User: The target is gluconokinase, and the starting design is a 71-residue minibinder. How does it sit?

Target: MMAKTAQQPVLVIMGVSGSGKSTVAGVLAGKLGWDLAEGDDLHPEANVAKMHSGQALSDEDRWPWLGIISDWIREHVDAGTPAIITCSALKKKYRDVLRGEGVVFVFLQGSKDKISDRLASRHGHFMPPSLLESQFDALEEPTQDENYISLCVSASPAEEADEVIERLGLRPVGAGTEATAS

Starting design: MKSRREELEEEMAELREEYKLFWYDMMDYFWDMEPDDPGDEELREEVRESMLENREYYEREMAELREELNQ

This is the structural model for those sequences.
Amino acid sequence: MMAKTAQQPVLVIMGVSGSGKSTVAGVLAGKLGWDLAEGDDLHPEANVAKMHSGQALSDEDRWPWLGIISDWIREHVDAGTPAIITCSALKKKYRDVLRGEGVVFVFLQGSKDKISDRLASRHGHFMPPSLLESQFDALEEPTQDENYISLCVSASPAEEADEVIERLGLRPVGAGTEATAS
Amino acid sequence: MKSRREELEEEMAELREEYKLFWYDMMDYFWDMEPDDPGDEELREEVRESMLENREYYEREMAELREELNQ
Repeated sequence: MMAKTAQQPVLVIMGVSGSGKSTVAGVLAGKLGWDLAEGDDLHPEANVAKMHSGQALSDEDRWPWLGIISDWIREHVDAGTPAIITCSALKKKYRDVLRGEGVVFVFLQGSKDKISDRLASRHGHFMPPSLLESQFDALEEPTQDENYISLCVSASPAEEADEVIERLGLRPVGAGTEATAS
Repeated sequence: MKSRREELEEEMAELREEYKLFWYDMMDYFWDMEPDDPGDEELREEVRESMLENREYYEREMAELREELNQ
């Protein structure tokens, strides 16, 4: 049950690559006036070095990174400062590090075909053909014991952001401070 | 009404955003790949090649827009 009283949540925008996490997060942050972070920007230097060398991360590499994200989330919750962060968070064990009081996962859900079409439209031939399959293989969708909402991937990030605002009872910027009448 | 300069600046901003979104999409794949999957080595190489091609495209297109802006 979503209360309509003032809430200071941290939203974790999750989903497979190409689901639109960064775009939806950016539109939400703009509409709400909230802090925004890209989880991928928070990787320790050691992880970034592995990416540059073409090495994959192990879970041992991911735990410190998820810890940094968790610390960022806790800082905002403890300060009463609402915020948005992106993280694919494909497995429940990763979400278990991030979950807690004040955290809501926003799962951008889409079929493989729809997300593939979006990636092809956005990136054209740059998109490697086999890449999306591995993301869906890794995805463990949120279950009823997790605090999340699911949005269907659509053509309009603004509509997706509006749905999040509506379903969570959030207050857009200017709702109580509108200075000009139209 | 937008001037041609304003139109070019918007096109450049859109191109920068597309480039940024592509990189985050690709970084997600790198961060989520399993290290022990033998098929993933070939996939990582495909991703690296795609990122290089996209960067070359971005740099070329951005250079063309900058040249027109400075005419």

Expert: The binder's first helix lies across the target, reaching Lys21, Asp41, Arg62 and Arg122. A loop passes the target's Leu57, and the second helix meets its Gly54 and the stretch from Phe126 to Leu131. All structures and outcomes here are computed, so each verdict reflects a prediction and not an assay.

User: Up, down or flat: how does E46D affect predicted binding?

Expert: Flat. In the binder's second helix, Glu46 hydrogen-bonds to the target's Ser130, and the shorter aspartate does the same. The starting design remains the parent, on which the next candidate is built.

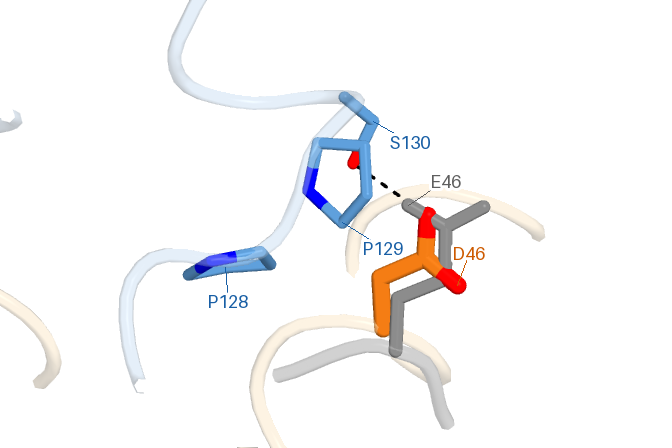
E46D near the target's Pro128, Pro129 and Ser130, with the old side chain gray, the new one orange and target residues blue. Each close-up shows one of several predicted models, with close polar atoms joined by dashes; the discussion ignores those that don't recur across predictions.

User: Is D28P with L43Q predicted to be better, worse or the same as the parent?

Expert: Worse, so both are dropped. The binder's Asp28 forms a salt bridge with the target's Lys21, and its Leu43 rests against the target's Ser130 and Leu131. The candidate has no reliable pose. Proline removes the charge and may distort the first helix, while glutamine makes a hydrophobic contact polar; either could be responsible.

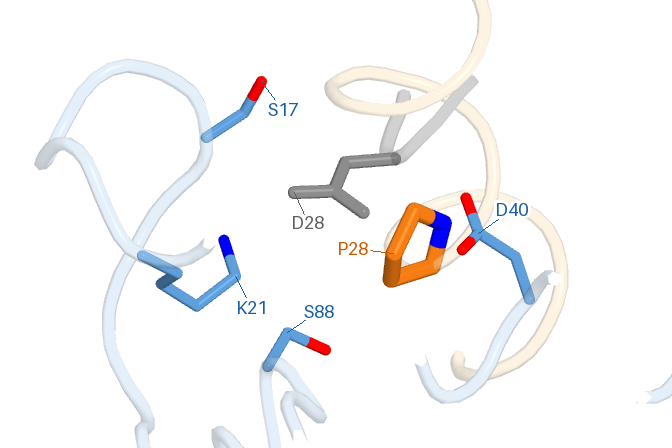
D28P with the target's Ser17, Lys21, Asp40 and Ser88.

User: Which way does predicted affinity move with M51V?

Expert: It stays put, and so does the parent. The binder's Met51, in the second helix, touches the target's own Met51. The valine candidate's placement is uncertain, so contacts cannot explain the tie.

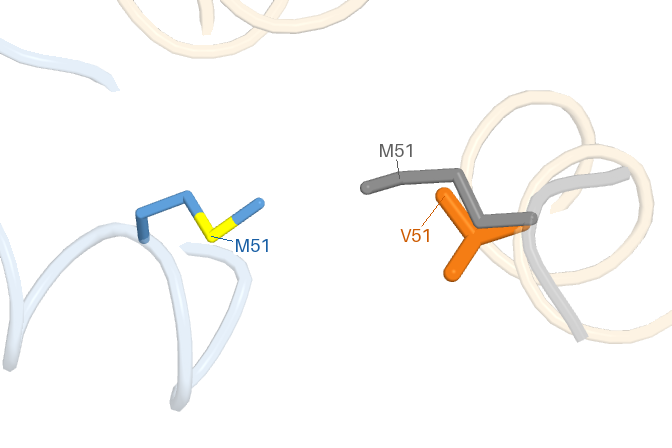
M51V laid onto the parent's pose, beside the target's Met51.

User: Is the candidate with L21A, Y29E, R44E and S50D a predicted gain or loss?

Expert: Seemingly a loss, and none is kept. In the parent, Leu21 touches the target's Arg122, Tyr29 its Ser17 and Leu131, and Arg44 and Ser50 hydrogen-bond to its backbone at Gly54 and Phe126. No dependable pose emerges. Smaller or acidic side chains could disturb any of these contacts, so no single substitution takes the blame.

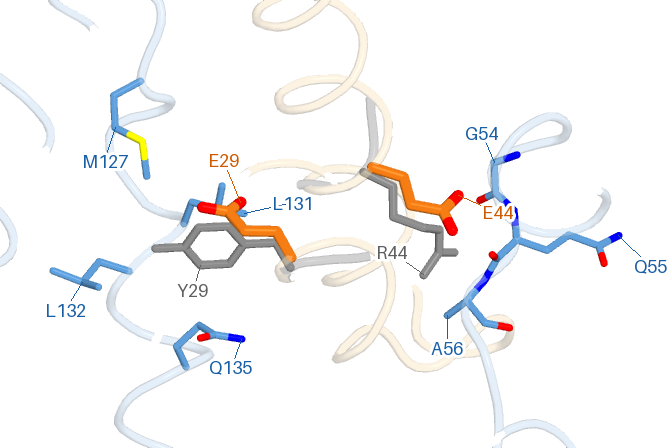
Y29E and R44E laid onto the parent's pose, near the target's Gly54, Ala56, Met127 and Leu131.

User: Where does W31F stand relative to the parent in predicted binding?

Expert: Ahead, and it becomes the parent. Near the end of the binder's first helix, Trp31 contacts the target's Asp40, His43, Asn47, Met51 and Leu57. Phenylalanine keeps His43, Leu57 and a backbone hydrogen bond to Arg62, trading the rest for packing against Arg62, Trp65 and Tyr94. The smaller ring probably fits better among these aromatic neighbours.

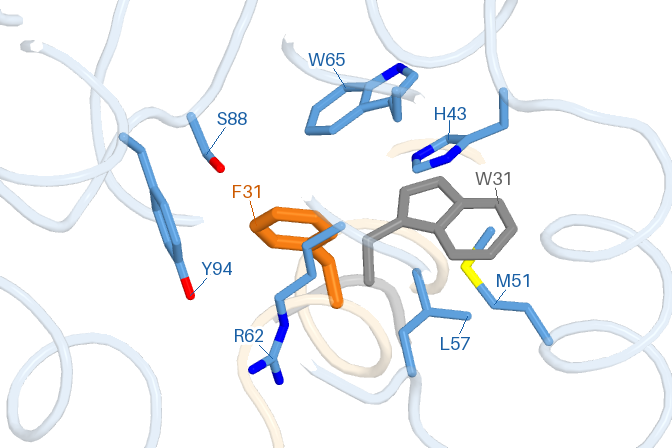
W31F among the target's His43, Leu57, Arg62, Trp65 and Tyr94.

User: Is predicted binding up, down or flat with F30L?

Expert: Up, and it is carried forward. The binder's Phe30 lies against the target's Met51, Gly54 and Gln55. Leucine retains these, adds Ala56 and forms a hydrogen bond from backbone to backbone with Leu57. Less bulk plausibly lets the helix settle closer to this target loop. The binder's Tyr29 also gains a hydrogen bond to the target's Ser17, though some contacts elsewhere lapse.

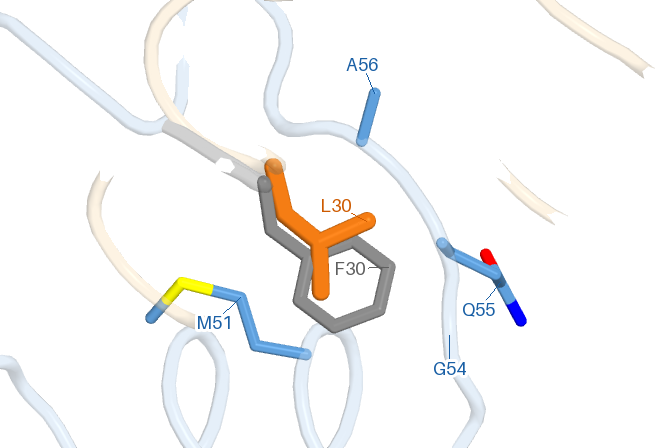
F30L against the target's Met51, Gly54, Gln55 and Ala56.

User: Is Y24H with R48D expected to bind better, worse or the same?

Expert: Far worse; the parent stays. The binder's Tyr24 lies over the target's Glu38, Asp40 and Asp41, hydrogen-bonding to Asp41, while its Arg48 bonds to the backbone of the target's Gly54. The candidate cannot be placed with confidence. Histidine may fall short of the acidic patch, and aspartate lacks arginine's reach and hydrogen-bond donors, but their effects cannot be separated.

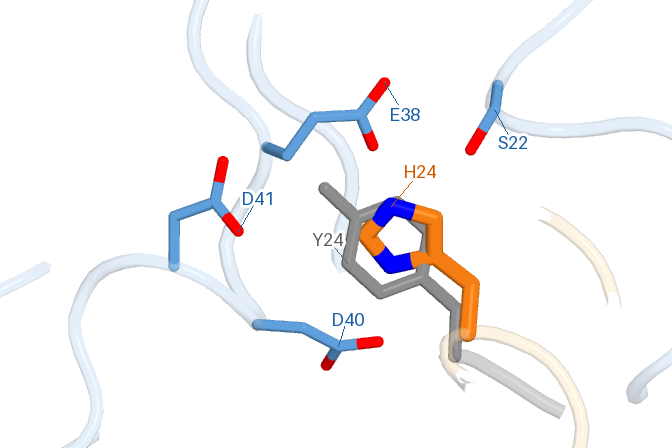
Y24H with the target's Ser22, Glu38, Asp40 and Asp41.

User: In which direction does D28H take predicted affinity?

Expert: Sharply downward, so it is discarded. The binder's Asp28 pairs with the target's Lys21, and its backbone now bonds to Gln135. Histidine yields no trustworthy pose. Although the aspartate sits near the target's like-charged Asp40, this lone substitution suggests that its small size and salt bridge outweigh any repulsion.

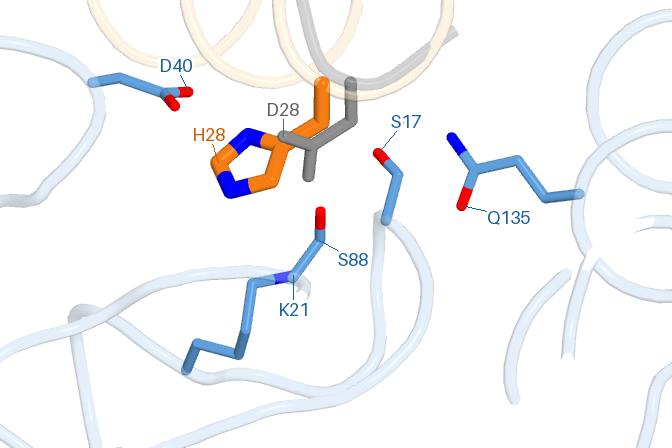
D28H near the target's Ser17, Lys21, Asp40 and Gln135.

User: Does P35L come out as a predicted gain or loss?

Expert: Seemingly a loss, so proline stays. In the binder's loop, both side chains touch the target's Ala56, Leu57 and Ser58, which leaves the drop unexplained locally. Elsewhere, the binder's Tyr29 loses its bond to the target's Ser17, and its Asp32 and Glu46 lose some packing. Proline's rigidity may help hold the helices in position.

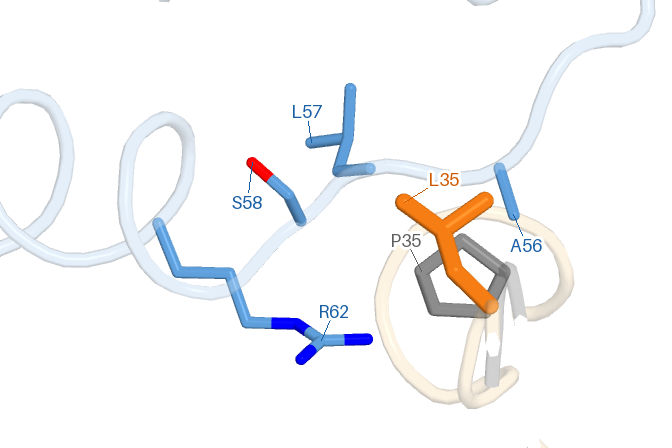
P35L beside the target's Ala56, Leu57, Ser58 and Arg62.

User: Where do the predictions put M26I with D32E relative to the parent?

Expert: Ahead, and both carry forward. In the first helix, Met26 packs against the target's Met127, which isoleucine only grazes. Glu32 keeps the aspartate's contacts with the target's Leu90 and Ala138 but loses its hydrogen bond to Gln135. These local changes do not explain the gain. The binder's Ser50 and Asn54 pick up contacts with the target's Phe126 as its Phe31 leaves His43 and Leu57, so a shift in seating may help; neither substitution earns separate credit.

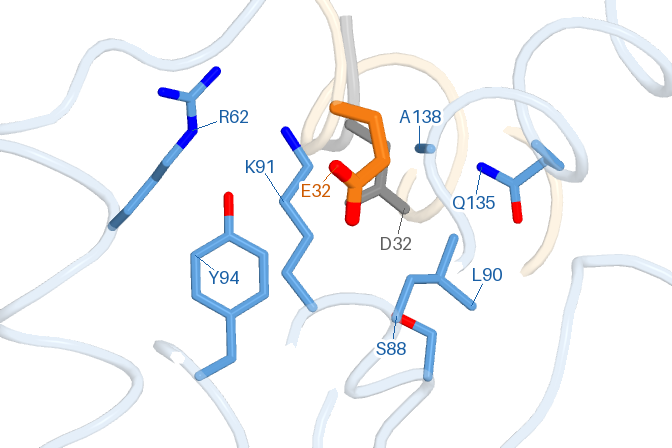
D32E near the target's Leu90, Lys91, Gln135 and Ala138.

User: Does N54S send predicted binding up or down, or leave it flat?

Expert: Flat, and it is not adopted. The binder's Asn54 touches the target's Phe126; serine instead contacts and hydrogen-bonds to His125, while the binder's Tyr57 loses Phe126. The exchanges appear to cancel.

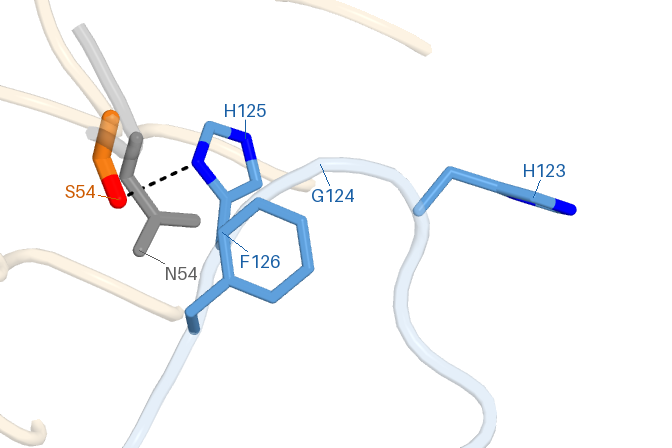
N54S beside the target's His125 and Phe126.

User: Is E18D better, worse or the same in predicted binding?

Expert: The same, leaving the parent unchanged. Glu18, in the binder's first helix, touches the target's His123. Aspartate adds contact with Arg122 and hydrogen-bonds to the side chain and backbone of His123. Those extra contacts bring no clear benefit here.

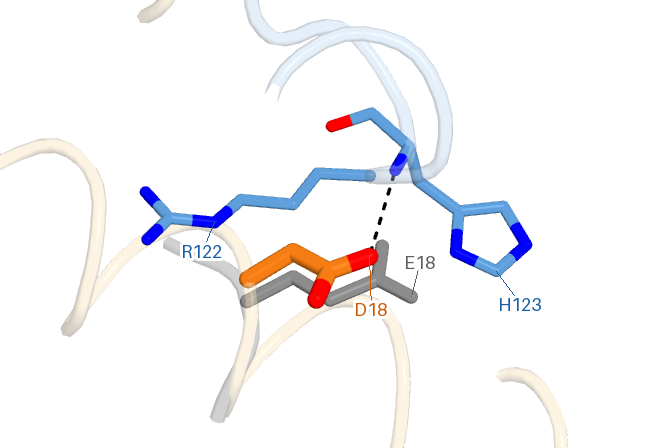
E18D with the target's Arg122 and His123.

User: Which way does E46W move the expected affinity?

Expert: Downward, so glutamate stays. The binder's Glu46 touches the target's Pro128 and hydrogen-bonds to Ser130. Tryptophan keeps Pro128 and reaches Leu131 but loses the bond, and the binder's Phe22 and Tyr57 slip off the target's Met127 and Phe126. Since aspartate preserves the bond and is tolerated, this edge seems to prefer an acceptor to bulk.

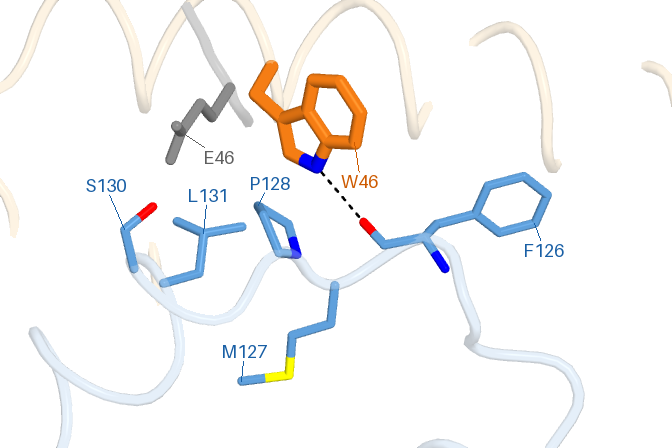
E46W near the target's Phe126, Pro128, Ser130 and Leu131.

User: Is L15G with E32L a gain or a loss in the predictions?

Expert: Seemingly a loss; neither is kept. Binder position 15 has no consistent target contact either way, though glycine can destabilize a helix. Leu32 keeps the target's Ala138 but swaps Leu90 for Gln135. Hydrogen bonds to the target's Ser17 vanish from the binder's Asp25 and Tyr29 as one appears from Asp28. Either substitution could drive that rearrangement.

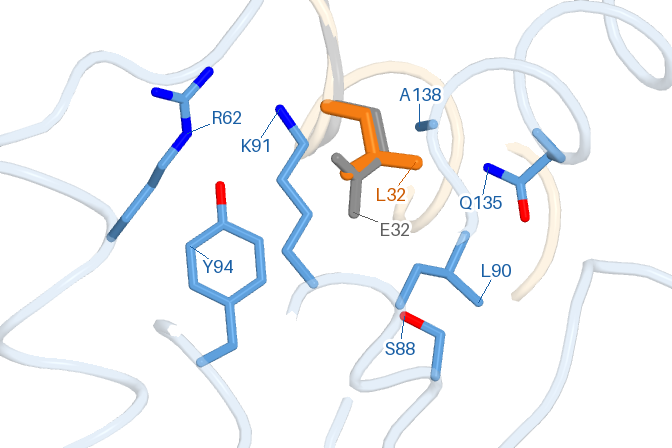
E32L near the target's Leu90, Lys91, Gln135 and Ala138.

User: Where does D28F with E46R stand against the parent in modelled binding?

Expert: Far behind, and it is set aside without a credible pose. Phenylalanine cannot form Asp28's salt bridge to the target's Lys21, and arginine reverses the charge facing its Ser130. The result fits the earlier losses at position 28, though the arginine may contribute.

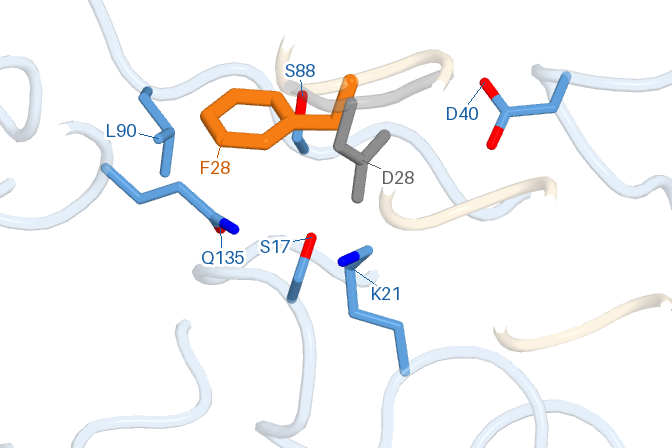
D28F among the target's Ser17, Lys21, Asp40 and Gln135.

User: Up, down or flat: what is predicted for E18D, F22N, M33L and E53K together?

Expert: Up, making this the parent. Asp18 again bonds to the target's His123. Where Phe22 touches the target's Met127, Asn22 instead hydrogen-bonds to Arg122 and the backbone of His123 and Gly124. Leu33 preserves methionine's backbone bond to the target's Arg62, and Lys53 preserves glutamate's contact with Phe126. Because E18D alone is neutral, asparagine's polar network is an appealing explanation, but no candidate isolates it.

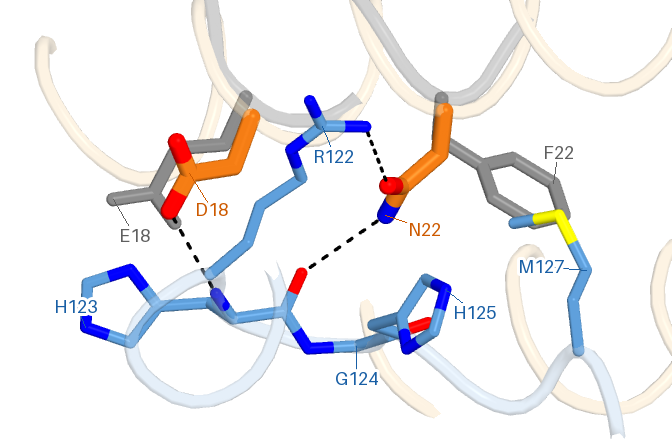
F22N and E18D with the target's Arg122, His123, Gly124 and Met127.

User: Is M51I predicted to be better, worse or the same?

Expert: The same, so methionine stays. The binder's Met51 now contacts the target's His52 and Gly54, whereas isoleucine just brushes its Met51 and Gly54. The binder's Asp25 gains a hydrogen bond to the target's His125. With valine also tolerated, position 51 seems to contribute little.

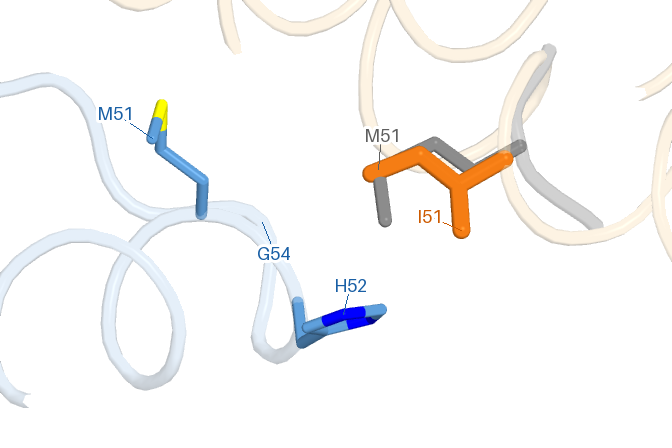
M51I near the target's Met51, His52 and Gly54.

User: Which design is best overall, and what does this target want?

Expert: The best combines E18D, F22N, M26I, F30L, W31F, D32E, M33L and E53K. It is predicted to bind far better than the start, with a confidently modelled interface.

Final design: MKSRREELEEEMAELREDYKLNWYDIMDYLFELEPDDPGDEELREEVRESMLKNREYYEREMAELREELNQ

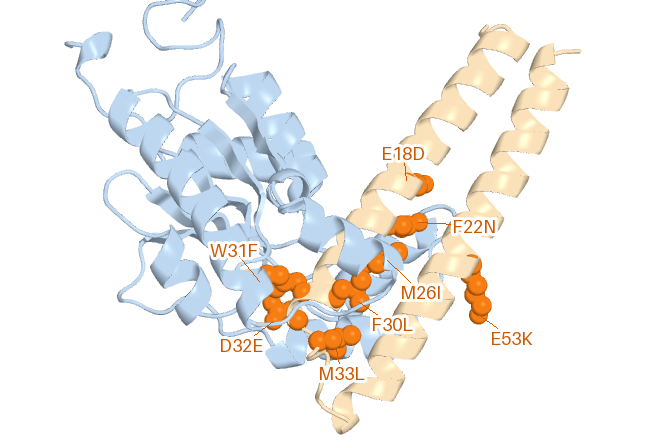
The whole final complex, with the target pale blue, the binder pale orange and side chains differing from the start as orange spheres.

The predictions favor an interface carried by the binder's first helix: Asp28 facing the target's Lys21, Leu30 against its Gly54 to Leu57 loop, and Phe31 beside its Trp65 and Tyr94. At binder positions 30 and 31, these hydrophobic side chains outperform bulkier ones. Proline suits position 35, and an acidic side chain at 46 suits the target's Ser130.

Combined substitutions give weaker support for small polar residues at binder positions 18 and 22, facing the target's Arg122 to Gly124, and for keeping Tyr24, Tyr29 and Arg48. Positions 51 and 54 tolerate the modest changes tried. The predictions argue against replacing Asp28, loosening the loop at Pro35, or trading Glu46's hydrogen bond for bulk.